The target is a glycosyltransferase from Megamonas funiformis, or possibly one domain of it, and the binder is a nanobody (VHH).

Target sequence: LYRKYKPLKETNEYILAIGRSNRDYDWLINEWSEINIKLYIISDEYKPVINIPNNVKIINNISGEEQYPYILGCKLLILPIKDSNICSGDTVLLTAMSFKKTVIITTPSTLAEMYIKDRINGLLVKKTHGELKKLVDMVEKENVNLGELARLSYKKNFSRFVMGKKVGKYIRIDI

Starting nanobody: QVQLQESGGGLVQPGGSLRLSCAASGTGAFRFVVGWYRQAPGKERELVASINRAGDTLYAESVEGRFTISRDNVKNTLYLQMNSLKPEDTAMYYCRDYLTNSWGQGTQVTVSS

Structure prediction before any mutation:
Amino acid sequence: LYRKYKPLKETNEYILAIGRSNRDYDWLINEWSEINIKLYIISDEYKPVINIPNNVKIINNISGEEQYPYILGCKLLILPIKDSNICSGDTVLLTAMSFKKTVIITTPSTLAEMYIKDRINGLLVKKTHGELKKLVDMVEKENVNLGELARLSYKKNFSRFVMGKKVGKYIRIDI
Amino acid sequence: QVQLQESGGGLVQPGGSLRLSCAASGTGAFRFVVGWYRQAPGKERELVASINRAGDTLYAESVEGRFTISRDNVKNTLYLQMNSLKPEDTAMYYCRDYLTNSWGQGTQVTVSS
Repeated sequence: LYRKYKPLKETNEYILAIGRSNRDYDWLINEWSEINIKLYIISDEYKPVINIPNNVKIINNISGEEQYPYILGCKLLILPIKDSNICSGDTVLLTAMSFKKTVIITTPSTLAEMYIKDRINGLLVKKTHGELKKLVDMVEKENVNLGELARLSYKKNFSRFVMGKKVGKYIRIDI
Repeated sequence: QVQLQESGGGLVQPGGSLRLSCAASGTGAFRFVVGWYRQAPGKERELVASINRAGDTLYAESVEGRFTISRDNVKNTLYLQMNSLKPEDTAMYYCRDYLTNSWGQGTQVTVSS
């Protein structure tokens, strides 16, 4: 169900955001001004109109399976949803869960409602200033890891979803 | 430091029931998600069920519908009601506090005719 992929050499040294649509990267980067962990944003479409902190890197031209080493190596994956009523990011979320990664998703959002039970298989954060820093600080200080529970949720959801999903995606949504 | 003590294991016939308890002591116990794991001889420890402070739960597929996890946030106690027990449920059962990464010493459950 799977290709064998290796994490980046920087394993466990950065937090990751991936996606081209319905992502509020301006909010994410503004909140990151007080967070001392590296943030990698993989997006071809984000054009920042704000100052980028030294610990934030925007990465282009990484798509499909090329993203898997970044997901495997990250401390956390964050999905900063822009429009709460548009469900996007399913593929990224499910891939991260299948890789036993703890995911933070902004709330409210349709994506979070569909897949995440807060503080069971993932973490929810409001876009209120300071809440992301507080959550990231707690995860880092306490070494919080929900990856095993995230993967269990992934496996259960896929056994009910499985037919019809594209085999070209890394995750086996077809299981 | 957080200390966890499991109890309630024992020998039971197939189809029977047991209720496990896990008492937590120490500063910071049970502030986050807590859960039950089990380990059969020669196998890796596996998740059975977990529950957050709000009462949301997640179960392993092999136990869903038969086991019920619950918690008492006042007493800092975690429970596992195990119904319709099967021989494959035989294992040492462990309580885990995910935030402190604390484990108890386990309680044996044996399902045998």

The site takes in the target's loop K117 to I120, strand residue L123, loop N143 to L146, and helical residues M138, E142, E148, L149, L152, S153 and K156. Numbering runs sequentially along each chain, without an antibody scheme. All structures and binding effects here are computed, and none is measured in a laboratory. Each design is compared with the parent sequence, the best one so far.

## Design 1

Problem: In the nanobody's CDR2, N52R introduces a long, positive side chain and L58V shortens a hydrophobic one. What does the pair do?

Solution: It is predicted to be strongly deleterious, with no reliable binding pose. In the parent sequence, N52 hydrogen-bonds to the backbone of target D118 and rests against R119 and I120, while L58 lies on target I120, L149 and L152. Arginine may clash with R119 or be repelled by it, and valine may fall short, but the two effects cannot be separated.

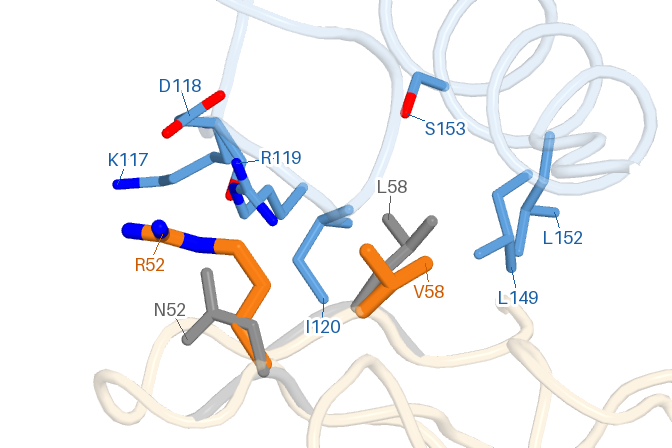
N52R and L58V are laid onto the parent sequence's pose near target D118, R119, I120 and L149, with old side chains gray, new ones orange and target residues blue. Here and below, any dashes link polar atoms that lie close in one sampled model; some don't hold up in repeat predictions, and the text doesn't count them.

## Design 2

Problem: What if both positions become large and aromatic, through N52W and L58W?

Solution: The prediction is strongly deleterious, and the nanobody finds no convincing placement. Tryptophan offers more hydrophobic surface, but its rigid rings need room. Either edit could crowd the target, at the D118 loop or beside L149 and L152. The parent sequence stays.

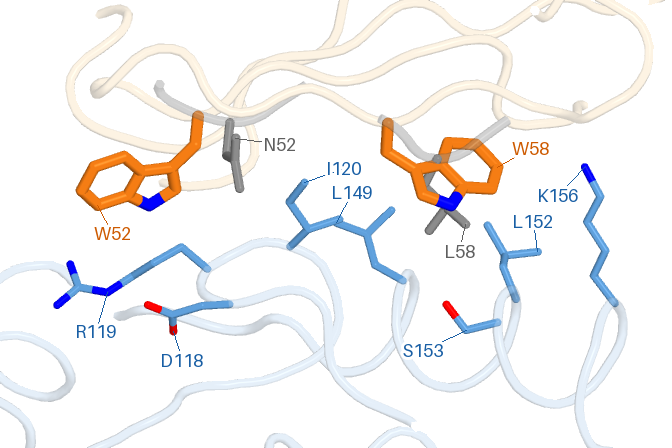
N52W and L58W are shown with target D118, R119, I120, L149 and L152.

## Design 3

Problem: V33L adds one carbon to a CDR1 side chain. How does the design fare?

Solution: This edit is predicted to be deleterious. V33 only grazes target R119, I120, L146 and L149, which might suggest a gap to fill, yet leucine yields no trustworthy pose. A lightly touching residue may still have little space around it.

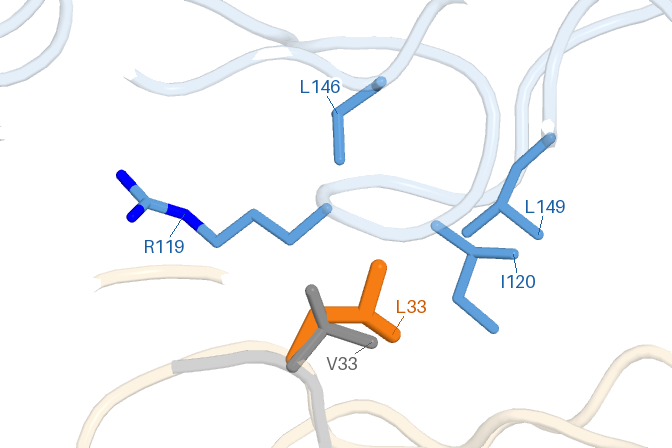
V33L is shown with target R119, I120, L146 and L149.

## Design 4

Problem: What follows when S50G removes a side chain from CDR2?

Solution: The edit is predicted to be strongly beneficial, and this design becomes the parent sequence. S50 presses on target L149, whereas glycine merely brushes I120 and L149. The gain comes even though the salt bridge from nanobody R96 to target E148 disappears. Removing a polar hydroxyl from a hydrophobic patch plausibly lets the surfaces settle together. Consistent with that, nanobody L58 now also reaches target S153 and K156.

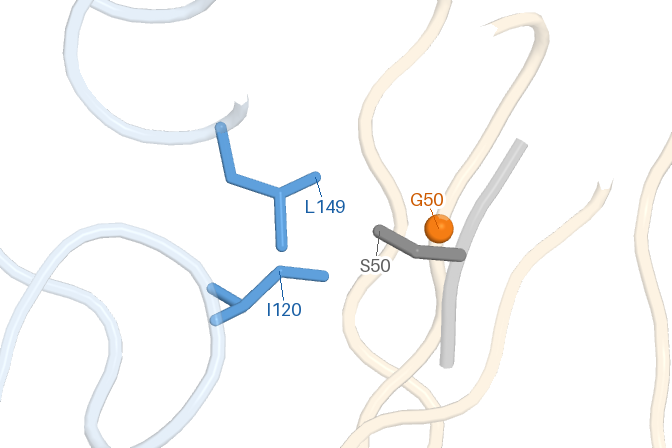
S50G is shown with target I120 and L149.

## Design 5

Problem: N52Q keeps the amide in CDR2 but extends it by one methylene. What is the effect?

Solution: A strongly deleterious one is predicted. The parent sequence's N52 hydrogen-bonds to the backbone of target D118, and with glutamine the pose becomes uncertain. A backbone partner has little freedom to move, so the length of the side chain probably matters as well as its chemistry.

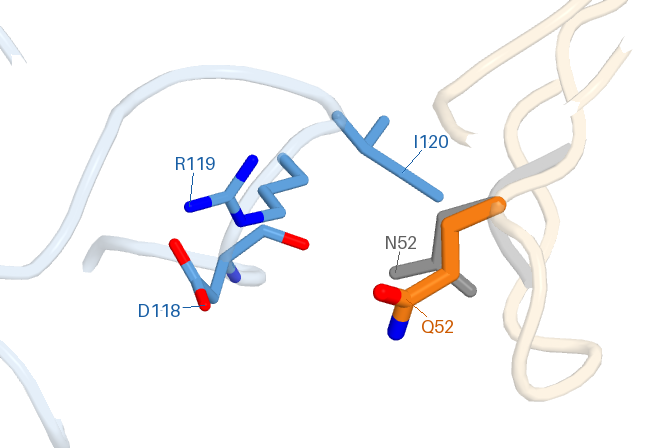
N52Q is shown with target D118, R119 and I120.

## Design 6

Problem: L58T puts a small, polar residue in CDR2, and Y98I replaces a CDR3 ring with a branched aliphatic group. How do they do together?

Solution: Together they are predicted to be strongly deleterious, leaving no dependable pose. L58 spans target I120, L149, L152, S153 and K156, and Y98 also leans on L149. Both edits shrink the surface available to cover that leucine, though either could be responsible.

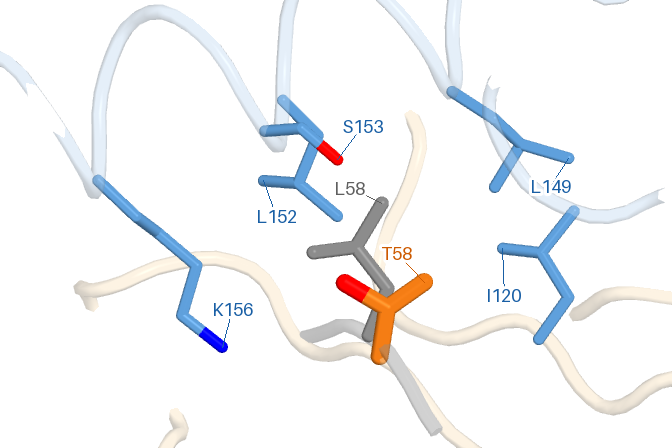
The L58T edit is shown with target I120, L149, L152, S153 and K156.

## Design 7

Problem: What does L58F do alone, keeping this CDR2 position hydrophobic but making it aromatic?

Solution: Phenylalanine is predicted to be strongly deleterious. Leucine fits between target I120 and the helix bearing L149 and L152, but the ring gives no credible complex. Since both side chains are nonpolar, size or shape is the likely cause.

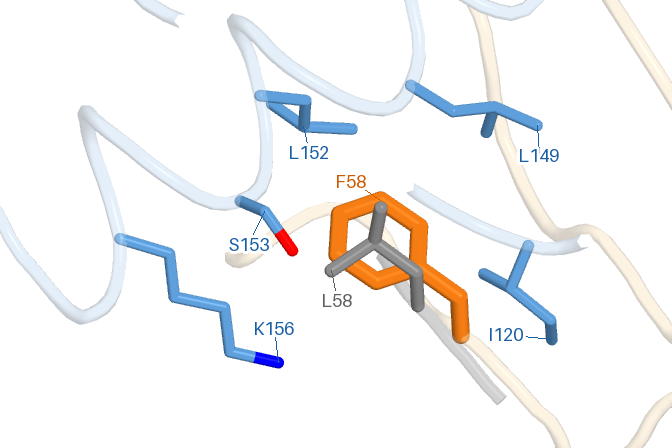
L58F is shown with target I120, L149, L152, S153 and K156.

## Design 8

Problem: L58Y supplies a ring tipped with a hydroxyl. How does it compare with the parent sequence?

Solution: It too is predicted to be strongly deleterious, without a settled pose. Target S153 and K156 border leucine's patch and could in principle partner a hydroxyl. The result suggests instead that an aromatic ring fits poorly here, with or without a polar tip.

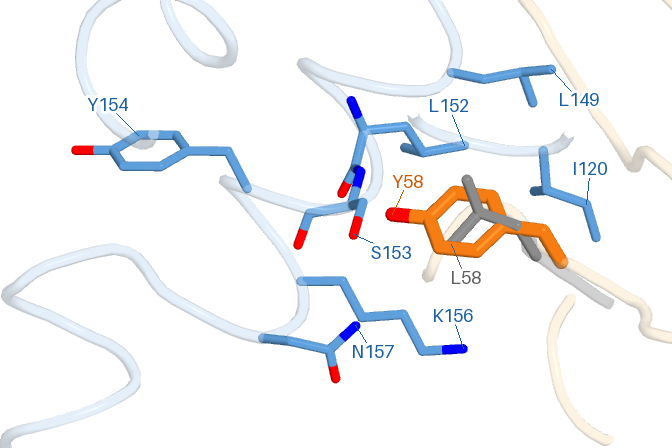
L58Y is shown with target I120, L149, L152, S153 and K156.

## Design 9

Problem: In CDR3, Y98Q exchanges a ring for a flexible amide. What happens?

Solution: The exchange is predicted to be strongly deleterious. Glutamine lies against target N145 and hydrogen-bonds to its backbone, and nanobody V33 gains contact with L146. However, the ring's packing on target L149 is gone. Covering that hydrophobic side chain seems to be worth more than a hydrogen bond that must compete with water.

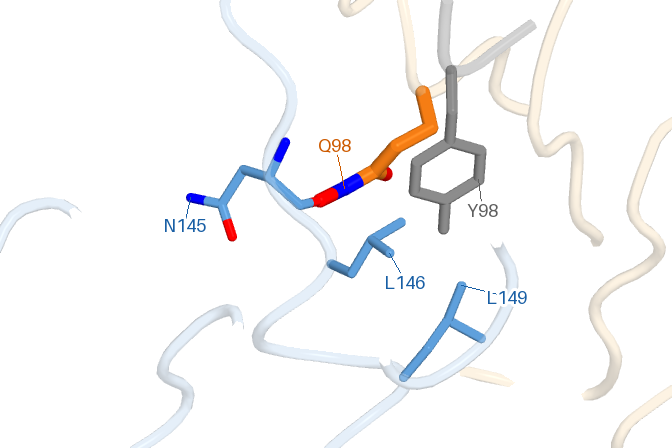
Y98Q is shown with target N145, L146 and L149.

## Design 10

Problem: R96K swaps one positive residue for another at the base of CDR3. Does it matter?

Solution: The swap is predicted to be beneficial, and it is carried into the parent sequence. Neither arginine nor lysine holds a lasting contact with the target, the E148 salt bridge having gone with S50G. Nanobody N52 regains its packing on target R119, so the effect may be indirect, but the contacts do not really explain it.

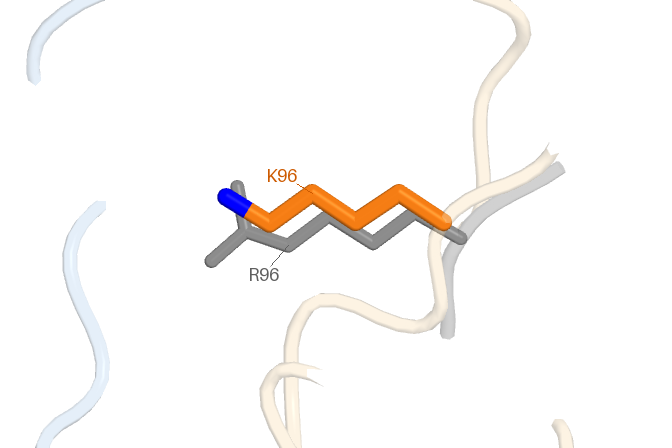
R96K is shown with no target residue near enough to draw.

## Design 11

Problem: L58M makes the CDR2 side chain unbranched, while Y98N puts a short amide in CDR3. What is the combined result?

Solution: This design is predicted to be strongly deleterious. Methionine keeps target L149 and L152 and trades S153 for I120, and the backbone of nanobody T57 gains a hydrogen bond to K117. Asparagine, though, only skims target N143, N145 and L149, and nanobody Y37 loses its hydrogen bond and packing with E148. Uncovering L149 echoes Y98Q, but methionine may share the blame.

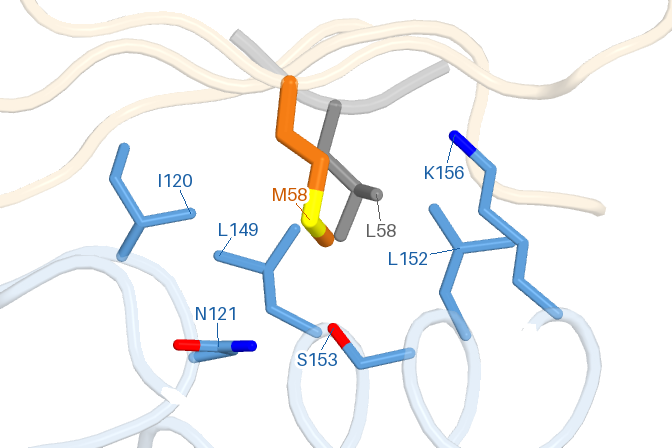
The L58M edit is shown with target I120, L149, L152 and S153.

## Design 12

Problem: V33I enlarges the CDR1 valine while preserving its branch near the backbone. How does that fare?

Solution: Isoleucine is predicted to be strongly deleterious. V33 by now rests on target L149, and isoleucine keeps that contact while adding R119 and I120. The extra contacts do not account for the loss, although, as with leucine, the added bulk may strain a tight fit.

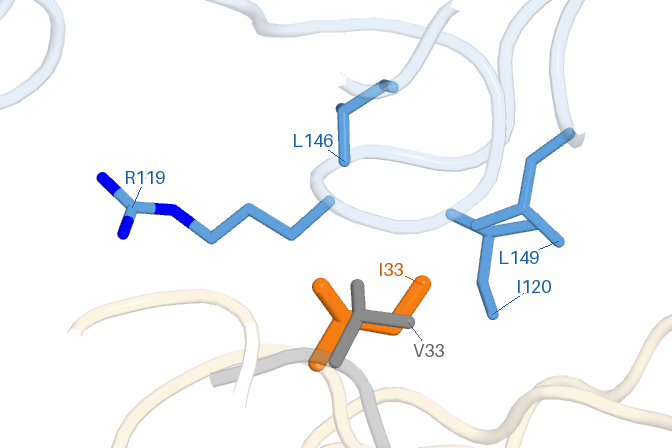
V33I is shown with target R119, I120, L146 and L149.

## Design 13

Problem: What comes of L99W, which places an indole ring in CDR3?

Solution: The predicted effect is deleterious. Like leucine, tryptophan sits against target M138 and E142, and it adds a hydrogen bond to E142. Meanwhile, nanobody F32 loses contact with M138. The larger ring may gain its bond at the expense of a neighbour's packing.

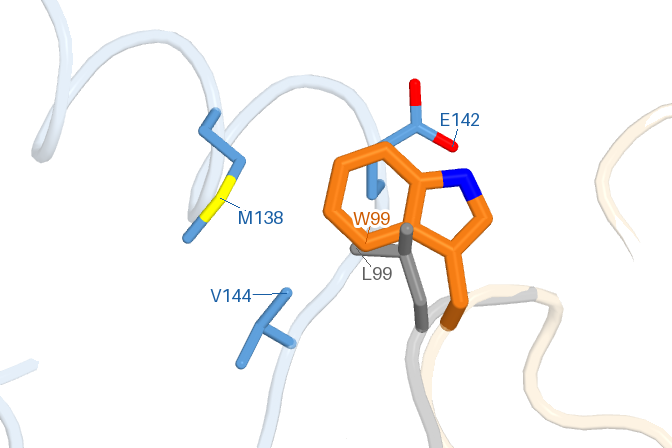
L99W is shown with target M138, E142 and V144.

## Design 14

Problem: Y59Q replaces a CDR2 tyrosine with an amide, and Y98F takes the hydroxyl off the CDR3 tyrosine. What do they do together?

Solution: The pair is predicted to be beneficial, and both edits join the parent sequence. Y59 has only glancing contact with target L152 and K156, whereas Q59 hydrogen-bonds to K156 through its own backbone, as Y59 does in the starting design. F98 keeps the ring on target L149, suggesting that the hydroxyl is dispensable. Neither edit is tested alone, so the credit cannot be assigned.

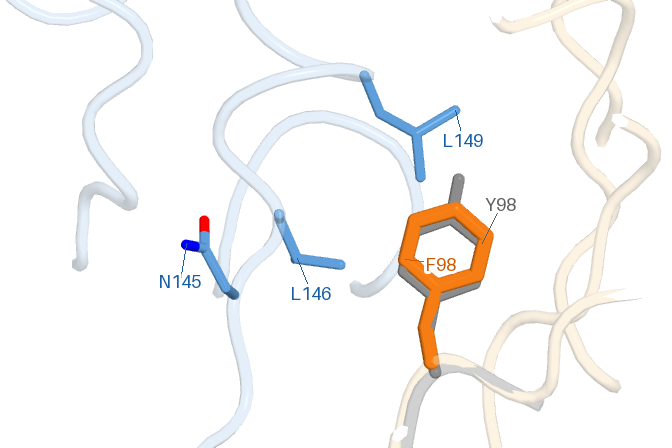
The Y98F edit is shown with target N145, L146 and L149.

## Design 15

Problem: V33F in CDR1 and G50I in CDR2 both add hydrophobic bulk. What is the outcome?

Solution: The edits are predicted to be strongly deleterious, and no reliable pose emerges. V33 touches target L149, and G50 lies just off L149 and I120. Crowding would fit the earlier results at both positions, though this design cannot tell the two apart.

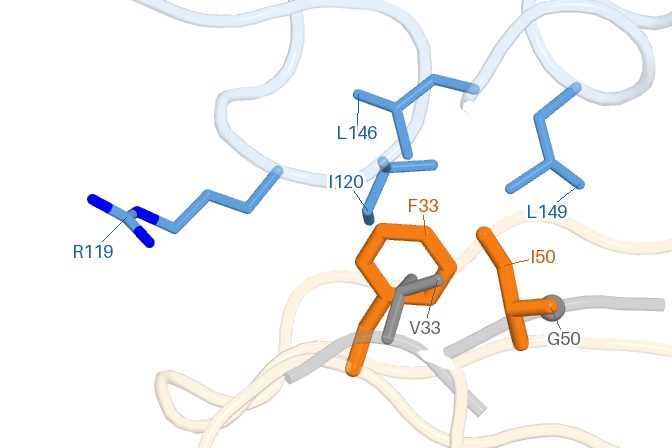
V33F and G50I are shown with target R119, I120, L146 and L149.

## Design 16

Problem: How does N52Q behave in CDR2 now that the parent sequence includes K96, Q59 and F98?

Solution: Once again it is predicted to be strongly deleterious. This time glutamine keeps the hydrogen bond to the backbone of target D118 and the contact with I120, and nanobody L58 picks up I120. Packing on target R119 is lost, however. Asparagine's shorter reach apparently lets it both bond to the loop and nestle against it.

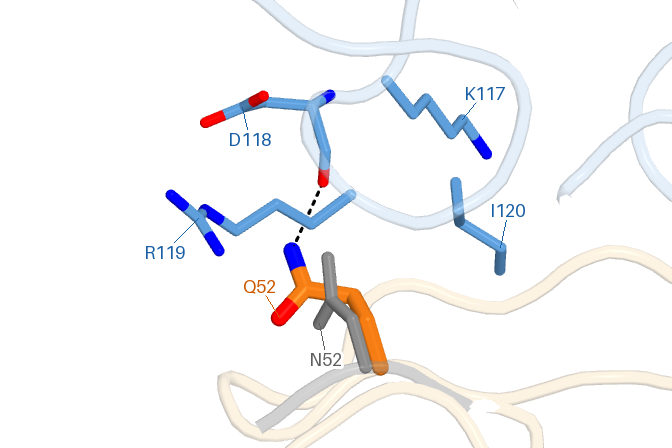
N52Q is shown with target K117, D118, R119 and I120.

## What the target wants

The best design is design 14, carrying S50G, Y59Q, R96K and Y98F. It is predicted to bind far better than the starting nanobody, with a confidently modelled interface.

Final sequence: QVQLQESGGGLVQPGGSLRLSCAASGTGAFRFVVGWYRQAPGKERELVAGINRAGDTLQAESVEGRFTISRDNVKNTLYLQMNSLKPEDTAMYYCKDFLTNSWGQGTQVTVSS

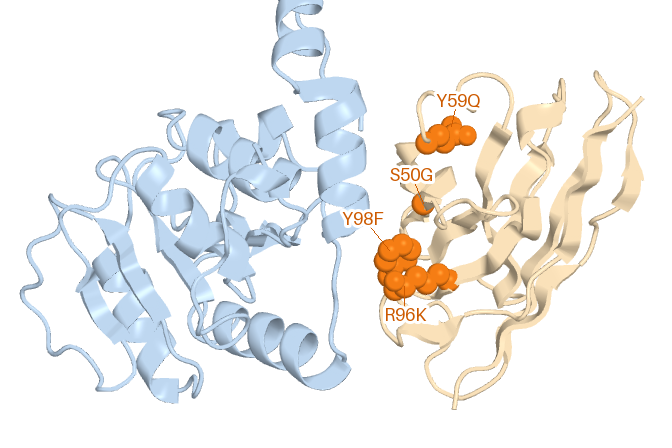
The final complex shows the target in pale blue and the nanobody in pale orange, with side chains that differ from the start as orange spheres.

The predictions favor a close, nonpolar fit around target L149, supplied by nanobody V33, L47, L58 and F98. They favor glycine at 50, nothing larger than valine at 33, leucine at 58 and an aromatic ring at 98. Nearby, nanobody F32 covers target R119, L123, V144 and L146, and L99 covers M138 and E142.

Polar contacts surround this core. Position 52 does best with asparagine, bonded to the backbone of target D118. Nanobody Y37 hydrogen-bonds to E148, N101 to the backbone of N143, and the backbone of Q59 to K156, which also forms a salt bridge with nanobody E64. Of these, Y37, E64 and N101 are never edited, so their importance is inferred from the model alone, as is that of F32 and L47. Lysine is favored over arginine at 96, without a steady target contact.

The predictions argue against extra bulk at 33 or 99, rings at 58, a longer side chain at 52, and giving up the cover on target L149 for a new hydrogen bond.